Q: The target is the putative Ca2+-binding protein regucalcin/SMP30 from Ixodes.

Target sequence: MKVEQAGARRNALGEGPHWDYRSSTLLYVDATTGDIMRFDPLAKTETDVIHLDGEIGNLIPYAEDNRKLMVCMNNGVYKLDLDTGEQTLLAEMFGPDPPLRSRINDGKCDAMGRLWAGNRQVFIDFKTTPGYESLGLPDGMTTDVNDKIWMACFGSGSIIQVDPETAKILNTIKFPTKFTTSCCFGGNNYDVLYVTSASIFSDSPQPADGLLYQVTELGTRGKAAFEFAG

Starting nanobody, numbered sequentially along the chain: EVQLVESGGGLVQTGGSLRLSCTASGSNLIKYNIGWYRQVPGTQYELVAGIILAVRTTYEDSVKGRFTISRDNAKNTLYLQMNSLKPEDTGMYYCAGLNVNDLKTSWGQGTQVTVSS

Modelled complex:
Amino acid sequence: MKVEQAGARRNALGEGPHWDYRSSTLLYVDATTGDIMRFDPLAKTETDVIHLDGEIGNLIPYAEDNRKLMVCMNNGVYKLDLDTGEQTLLAEMFGPDPPLRSRINDGKCDAMGRLWAGNRQVFIDFKTTPGYESLGLPDGMTTDVNDKIWMACFGSGSIIQVDPETAKILNTIKFPTKFTTSCCFGGNNYDVLYVTSASIFSDSPQPADGLLYQVTELGTRGKAAFEFAG
Amino acid sequence: EVQLVESGGGLVQTGGSLRLSCTASGSNLIKYNIGWYRQVPGTQYELVAGIILAVRTTYEDSVKGRFTISRDNAKNTLYLQMNSLKPEDTGMYYCAGLNVNDLKTSWGQGTQVTVSS
Repeated sequence: MKVEQAGARRNALGEGPHWDYRSSTLLYVDATTGDIMRFDPLAKTETDVIHLDGEIGNLIPYAEDNRKLMVCMNNGVYKLDLDTGEQTLLAEMFGPDPPLRSRINDGKCDAMGRLWAGNRQVFIDFKTTPGYESLGLPDGMTTDVNDKIWMACFGSGSIIQVDPETAKILNTIKFPTKFTTSCCFGGNNYDVLYVTSASIFSDSPQPADGLLYQVTELGTRGKAAFEFAG
Repeated sequence: EVQLVESGGGLVQTGGSLRLSCTASGSNLIKYNIGWYRQVPGTQYELVAGIILAVRTTYEDSVKGRFTISRDNAKNTLYLQMNSLKPEDTGMYYCAGLNVNDLKTSWGQGTQVTVSS
């Protein structure tokens, strides 16, 4: 496995990576600064940067139009038009059925529909499960074509591949930063793992913190991310 | 080492609203998994709502749609907006955090919420 810095932008809290197959670009956010980025792997730079006045928890492109996003921001869910900047409130966090109120990584749920959250779903307890004690905190995750889980381990600077049936760690990828936050598969064959990181959590941030990373030579691939049907 | 001070509790009738505040000093709340816990005497603490790694929110099922957690970074303050209160929401509410760097926990002293019929 080959770990490389993908782009030069340093984020306070890189999050929400989502591969947009229609443009062969990666969408991701800086959650605390309110920035949405479209990263072009061929140009090795962000070709779009859109600023919203708020904290962004997640984004999902619309299936019918990748210039429109569903965005979880502050206490609401918005439809965002990337061409005009128009924001339309779709739902508030106080709504009668808030399936989008929790930070569910819909494009990163496994094929069995299980929700992965470190303290809400006891799949693996990092404090008590052998081999996990030094990994820090579970964060963003995704699945590969063999339904193995790829999970960011915040604080240890790693991504682990896990067998969901046994909790066995199949692979560990180490990064130059301790603050890996999330990951998703991308590339035209979904054989690149994009990894976001943070710089805001350290008293002494290092140059490697907050960068977007890419991992190639994985020996596996992911699947197309889910999109919002409207 | 963070110090957490809760406020905003009190007596309210069923269907009413309260806003709890938790003001932090000594450290920045952004570095904490931070949330509200409640306890009815003789029971275990229950997580009511939390903010995990700065942006991930979670809620106990019985409060979804009624309670909203938020954080003001400039004031280093965590909030819990509680609407449509029920007698079952009565309890001592604590602000508590886990430092994401050293995994140490800190708790406030609590604020009482009482919902009358």

All structures and outcomes here are computed predictions, not measurements.

What do A54G in CDR2 and L103F in CDR3 do?

A: The modelled interface deteriorates, so the starting design remains the baseline. The binder's Ala54 rests against target Phe201, which glycine only grazes. Phenylalanine at 103 keeps target Leu137 and adds Gly136, apparently without compensating.

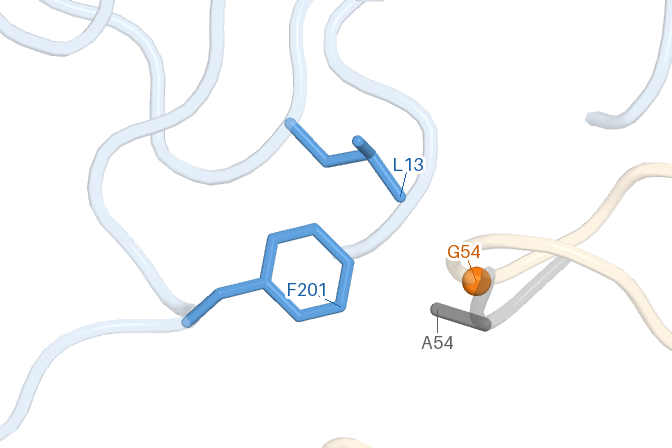
A54G near target Leu13 and Phe201, with the old side chain gray, the new orange and target residues blue. Only one of the repeated predictions is pictured each time, with dashes for its possible hydrogen bonds; the text follows the consensus of the predictions, so the two can differ.

Q: What about K31Y in CDR1 with N101A in CDR3?

A: A large predicted loss. The pair removes the binder's Lys31 salt bridge to target Asp203 and its Asn101 hydrogen bond to the target's Phe201 backbone. The variant cannot be placed reliably, so its contacts are unknown.

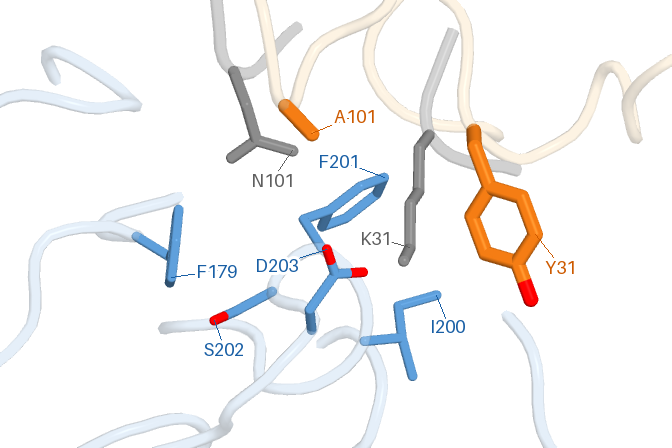
K31Y and N101A beside target Phe201 and Asp203.

Q: And K31R with L53W in CDR2?

A: This scores far below the baseline, again without a trustworthy pose. The binder's Leu53 normally lies against target Asp139 and Phe154. Arginine preserves the charge at 31, so tryptophan's bulk is a plausible culprit, but either replacement could be responsible.

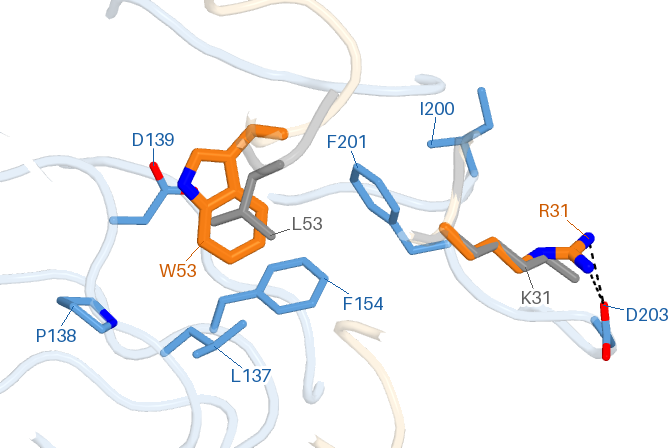
L53W and K31R with target Asp139, Phe154 and Asp203.

Q: How do R56K and T58V, both in CDR2, fare?

A: They score about level, and the baseline stays. The binder's Arg56 forms salt bridges with target Glu15 and Asp139, whereas lysine keeps only Asp139. Valine at 58 brushes target Cys109, where threonine has no lasting partner.

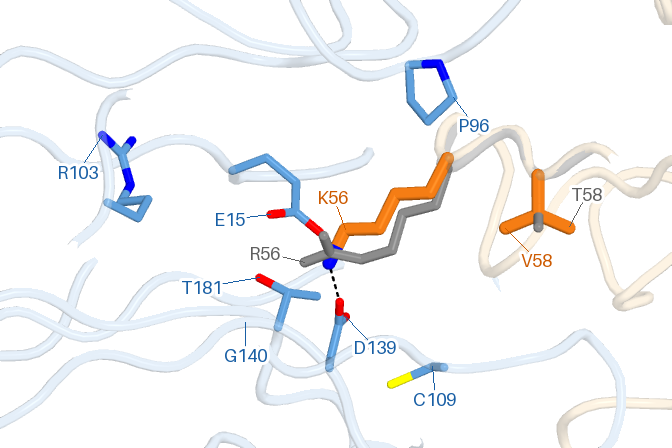
R56K and T58V near target Glu15, Cys109 and Asp139.

Q: What happens with I30R and K31F in CDR1?

A: A predicted loss. The pose moves, with the binder's Arg30 taking over the salt bridge to target Asp203 and its Phe31 leaning on target Phe201. Further contacts appear elsewhere, so the contacts alone don't explain the decline.

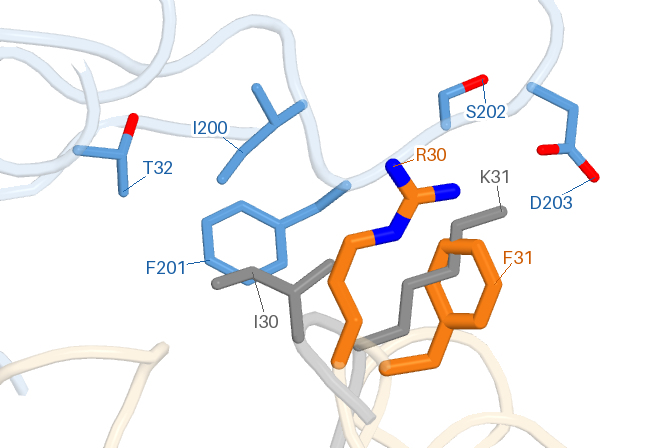
K31F and I30R beside target Phe201 and Asp203.

Q: What does a round with L53F and A54L give?

A: The modelled interface improves, making this the new baseline. Phenylalanine at 53 keeps target Asp139 and Phe154 and adds Leu137 and Phe201. Leucine at 54 reaches target Leu13 as well as Phe201. The larger side chains probably fill this mostly hydrophobic patch better, although the pose also shifts and neither replacement is tested alone.

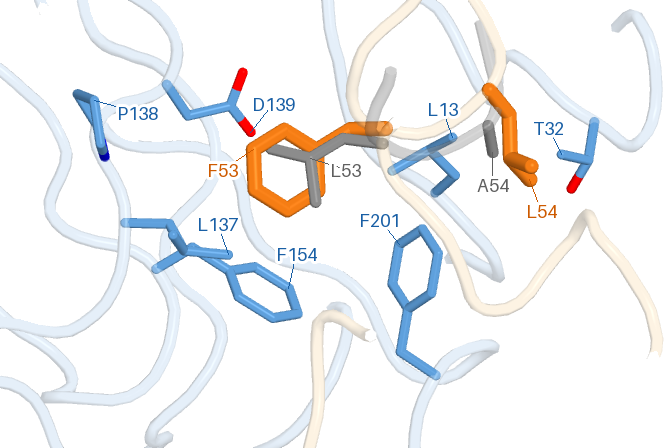
L53F and A54L among target Leu13, Leu137, Phe154 and Phe201.

Q: And T58D with N101L?

A: A predicted gain, and both carry forward. Leucine at 101 trades a backbone hydrogen bond for packing against target Phe179 and Phe201, whose rings plausibly suit a nonpolar neighbor. Aspartate at 58 loses the hydrogen bond that threonine now makes to the target's Cys109 backbone and only skims Lys108. That suggests leucine is the contributor, without proving it.

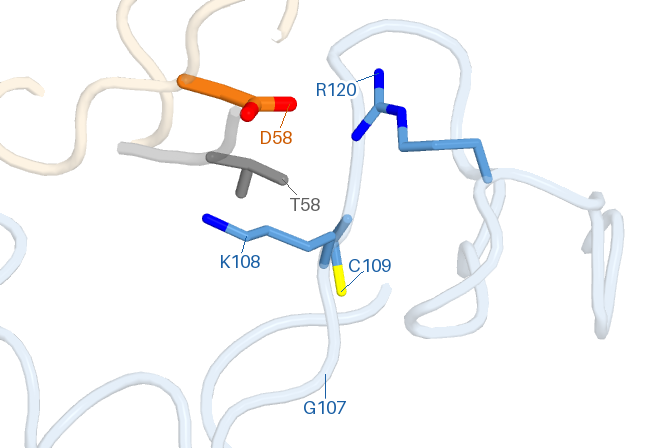
T58D near target Lys108 and Cys109.

Q: What about I30W in CDR1 and V100F in CDR3?

A: The modelled interface deteriorates sharply. The binder's Val100 nestles among target Leu137, Phe154 and Phe201. Phenylalanine there loses Leu137, and the adjacent binder Leu101 comes off target Phe201, suggesting that the ring is too large. Tryptophan at 30 finds no stable partner.

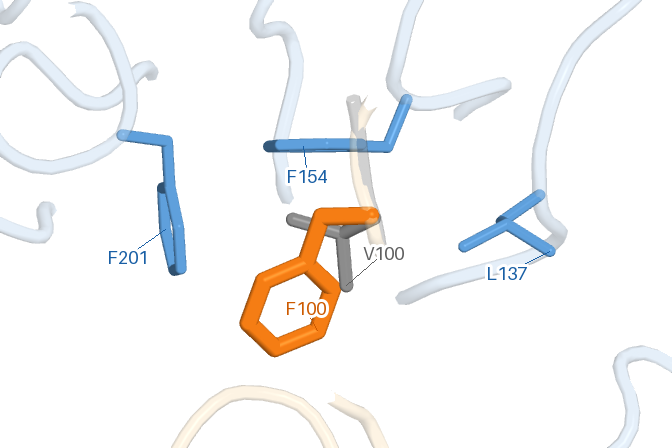
V100F among target Leu137, Phe154 and Phe201.

Q: How does I52L in CDR2 do with L101F?

A: It scores far below the baseline. Leucine at 52 extends from target Asp110 to Cys109 and Ala111, but phenylalanine at 101 loses target Phe179. The binder also repositions, and its Lys31 separates from target Asp203. These losses seem to outweigh the new contacts.

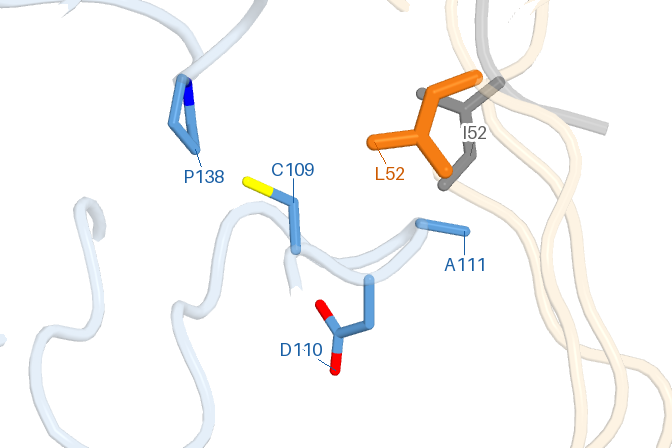
I52L beside target Cys109, Asp110 and Ala111.

Q: And N33D in CDR1 with F53L?

A: A predicted loss. Returning to leucine at 53 gives up target Leu137, while aspartate at 33 loses asparagine's contact with target Ala111 and only grazes Leu137. Both reduced packing and a charge beside a nonpolar residue could matter.

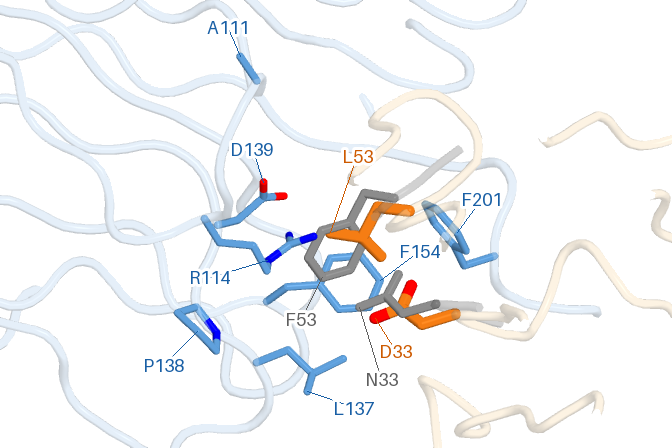
F53L and N33D near target Ala111, Leu137 and Phe154.

Q: What comes of I52F and T57Y in CDR2?

A: The pair scores above the baseline and replaces it. Threonine at 57 touches target Pro96, whereas tyrosine lies against Asn74 and Asn75, whose flat amides may suit its ring. The binder's Tyr59 gains a hydrogen bond to target Asn75, and its Arg56 adds a salt bridge to target Asp106. Meanwhile, position 52 leaves target Asp110 without finding another partner, and binder Phe53 loses target Phe201.

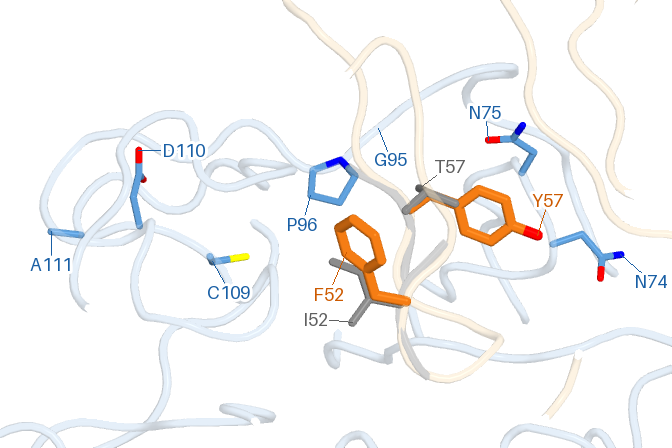
I52F and T57Y with target Asn74, Asn75, Pro96 and Asp110.

Q: What about a round with F53A and L101I?

A: A large predicted loss. Alanine at 53 gives up the ring's packing against target Leu137, Asp139 and Phe154, and isoleucine at 101 keeps target Phe179 but not Phe201. The pose changes, perhaps because the hydrophobic center is underfilled.

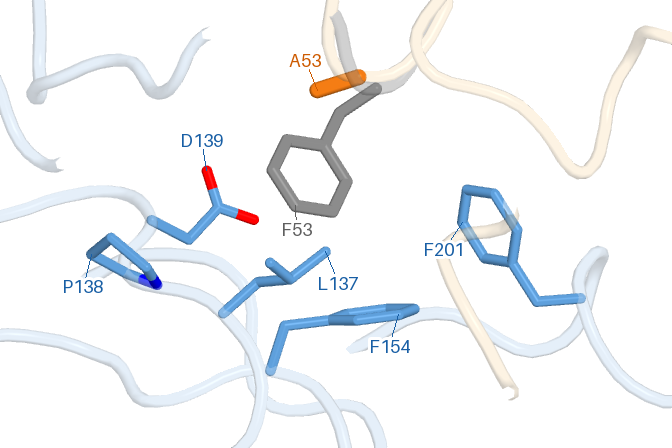
F53A near target Leu137, Asp139 and Phe154.

Q: How do Y57K and V100P compare?

A: The modelled interface deteriorates greatly. Lysine at 57 hydrogen-bonds to target Asn75 and the Asn74 backbone, but proline at 100 retains only target Phe154. The binder's Arg56 also loses target Glu15 and Asp106, and its Tyr59 hydrogen bond disappears, so the disruption extends beyond the replacements.

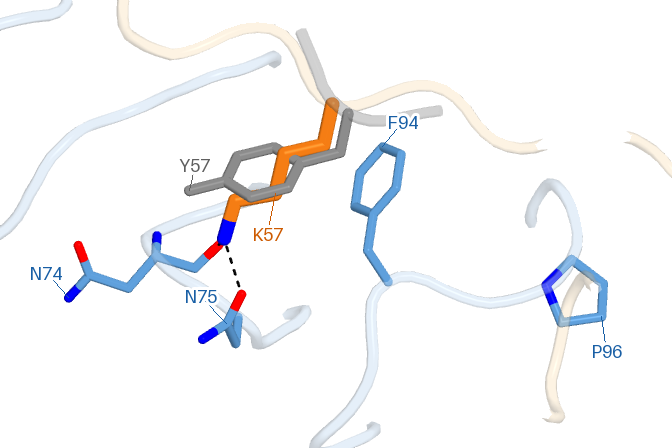
Y57K beside target Asn74 and Asn75.

Q: And Y57D with D58E?

A: This scores below the baseline, despite new salt bridges from position 57 to target Arg101 and from 58 to target Lys108. The tyrosine packing goes, as does the bond from binder Tyr59 to target Asn75. Charged groups must shed water to pair, which may limit their benefit.

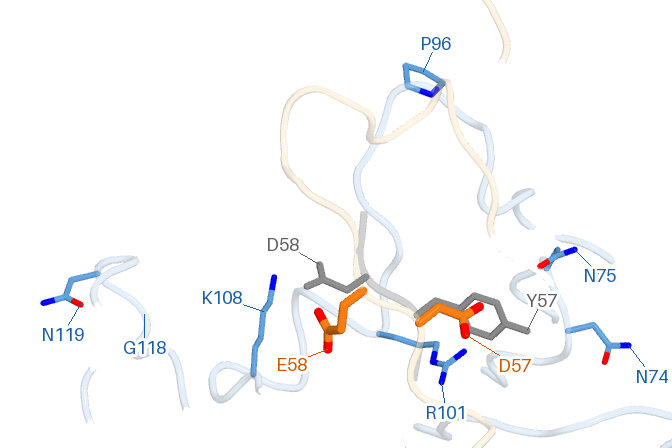
Y57D and D58E with target Asn75, Arg101 and Lys108.

Q: What do F53A and Y57V do together?

A: They bring a large predicted loss. Alanine at 53 again makes only glancing contacts, and valine at 57 leaves the target's Asn74 and Asn75 to brush Lys108. The binder's Tyr59 hydrogen bond goes too. Removing both rings probably weakens two separate patches.

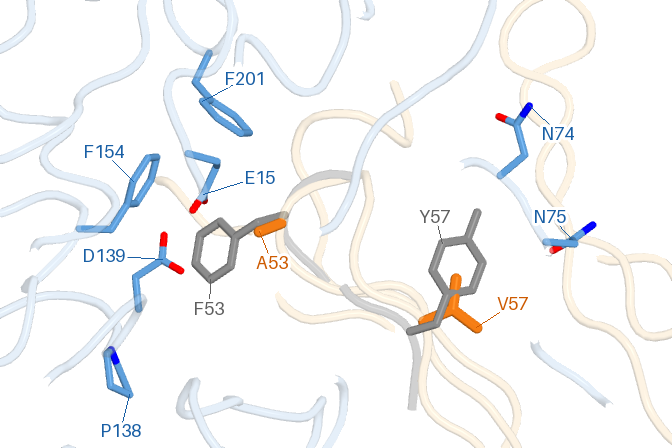
F53A and Y57V near target Asn74, Asn75, Asp139 and Phe154.

Q: What about F53L with L98F in CDR3?

A: The modelled interface deteriorates. Phenylalanine at 98 adds target Ala111 and Lys127 to its Leu137 contact, while leucine at 53 exchanges target Leu137 for Phe201. The binder's Arg56 loses target Asp106 and its Tyr57 loses target Asn74, which may outweigh the added packing.

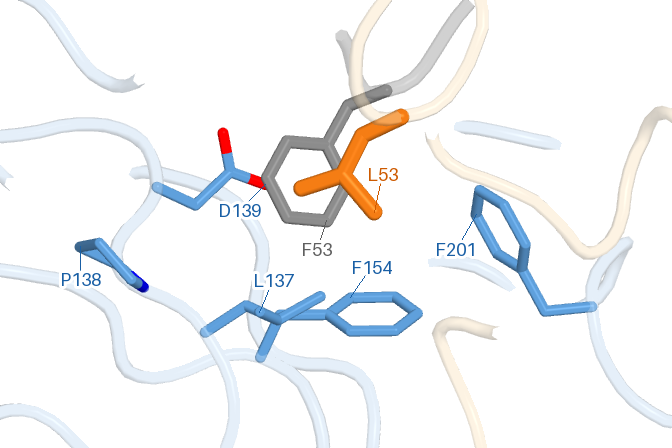
F53L among target Leu137, Phe154 and Phe201.

Q: And F53L with L54G?

A: It scores below the baseline. The binder's Leu54 spans target Leu13, Thr32, Ile200 and Phe201, a surface that glycine has no side chain to cover. Leucine at 53 again misses target Leu137, and contacts with target Asp106 and Asn74 lapse elsewhere.

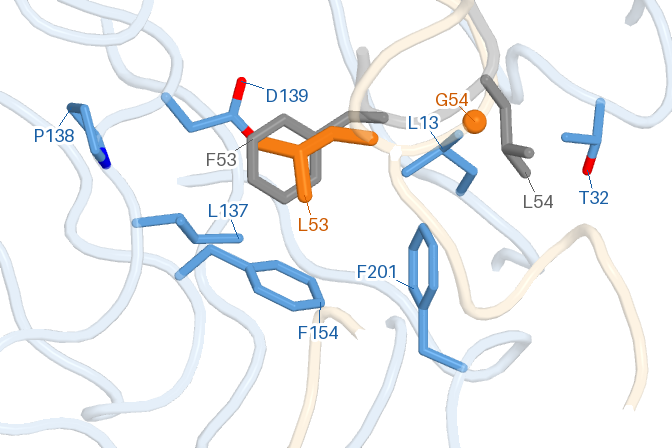
F53L and L54G beside target Leu13, Thr32, Leu137 and Phe201.

Q: Which design comes out best overall?

A: The one carrying I52F, L53F, A54L, T57Y, T58D and N101L. It scores far above the start, and its interface is predicted with confidence.

Final sequence: EVQLVESGGGLVQTGGSLRLSCTASGSNLIKYNIGWYRQVPGTQYELVAGIFFLVRYDYEDSVKGRFTISRDNAKNTLYLQMNSLKPEDTGMYYCAGLNVLDLKTSWGQGTQVTVSS

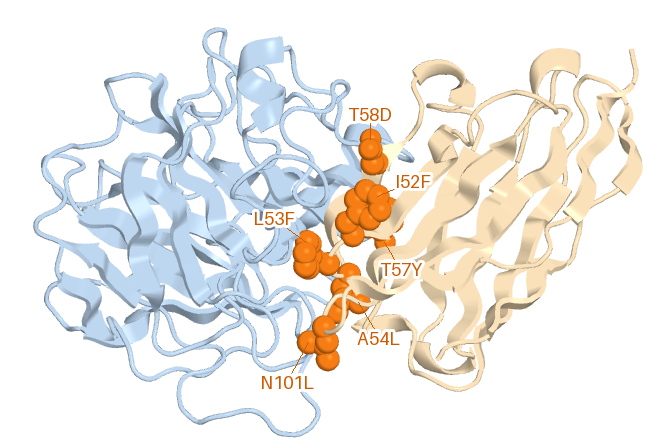
The final complex, with the target pale blue, the binder pale orange and side chains that differ from the start as orange spheres.

Q: What does this target want from a binder?

A: The predictions favor closely fitted hydrophobic side chains over the target's Leu137, Phe154, Phe179 and Phe201. On the binder, that means phenylalanine at 53, leucine at 54 and 101, and compact valine at 100, supported by Leu98 and Leu103.

Around that center, they favor positive charges facing acidic residues: binder Lys31 with target Asp203, binder Arg56 with target Glu15, Asp106 and Asp139, and the binder's framework Arg71 with target Glu55. Tyrosines at binder positions 57 and 59 cover the target's Asn74 and Asn75 loop.

The models disfavor shrinking binder positions 53 or 54, replacing Tyr57 or Lys31, and introducing Trp53, Phe100, Pro100, Phe101 or Ile101. Because the replacements come in pairs, each individual preference is an inference. Overall, the predictions favor preserving this packing over trading it for extra salt bridges.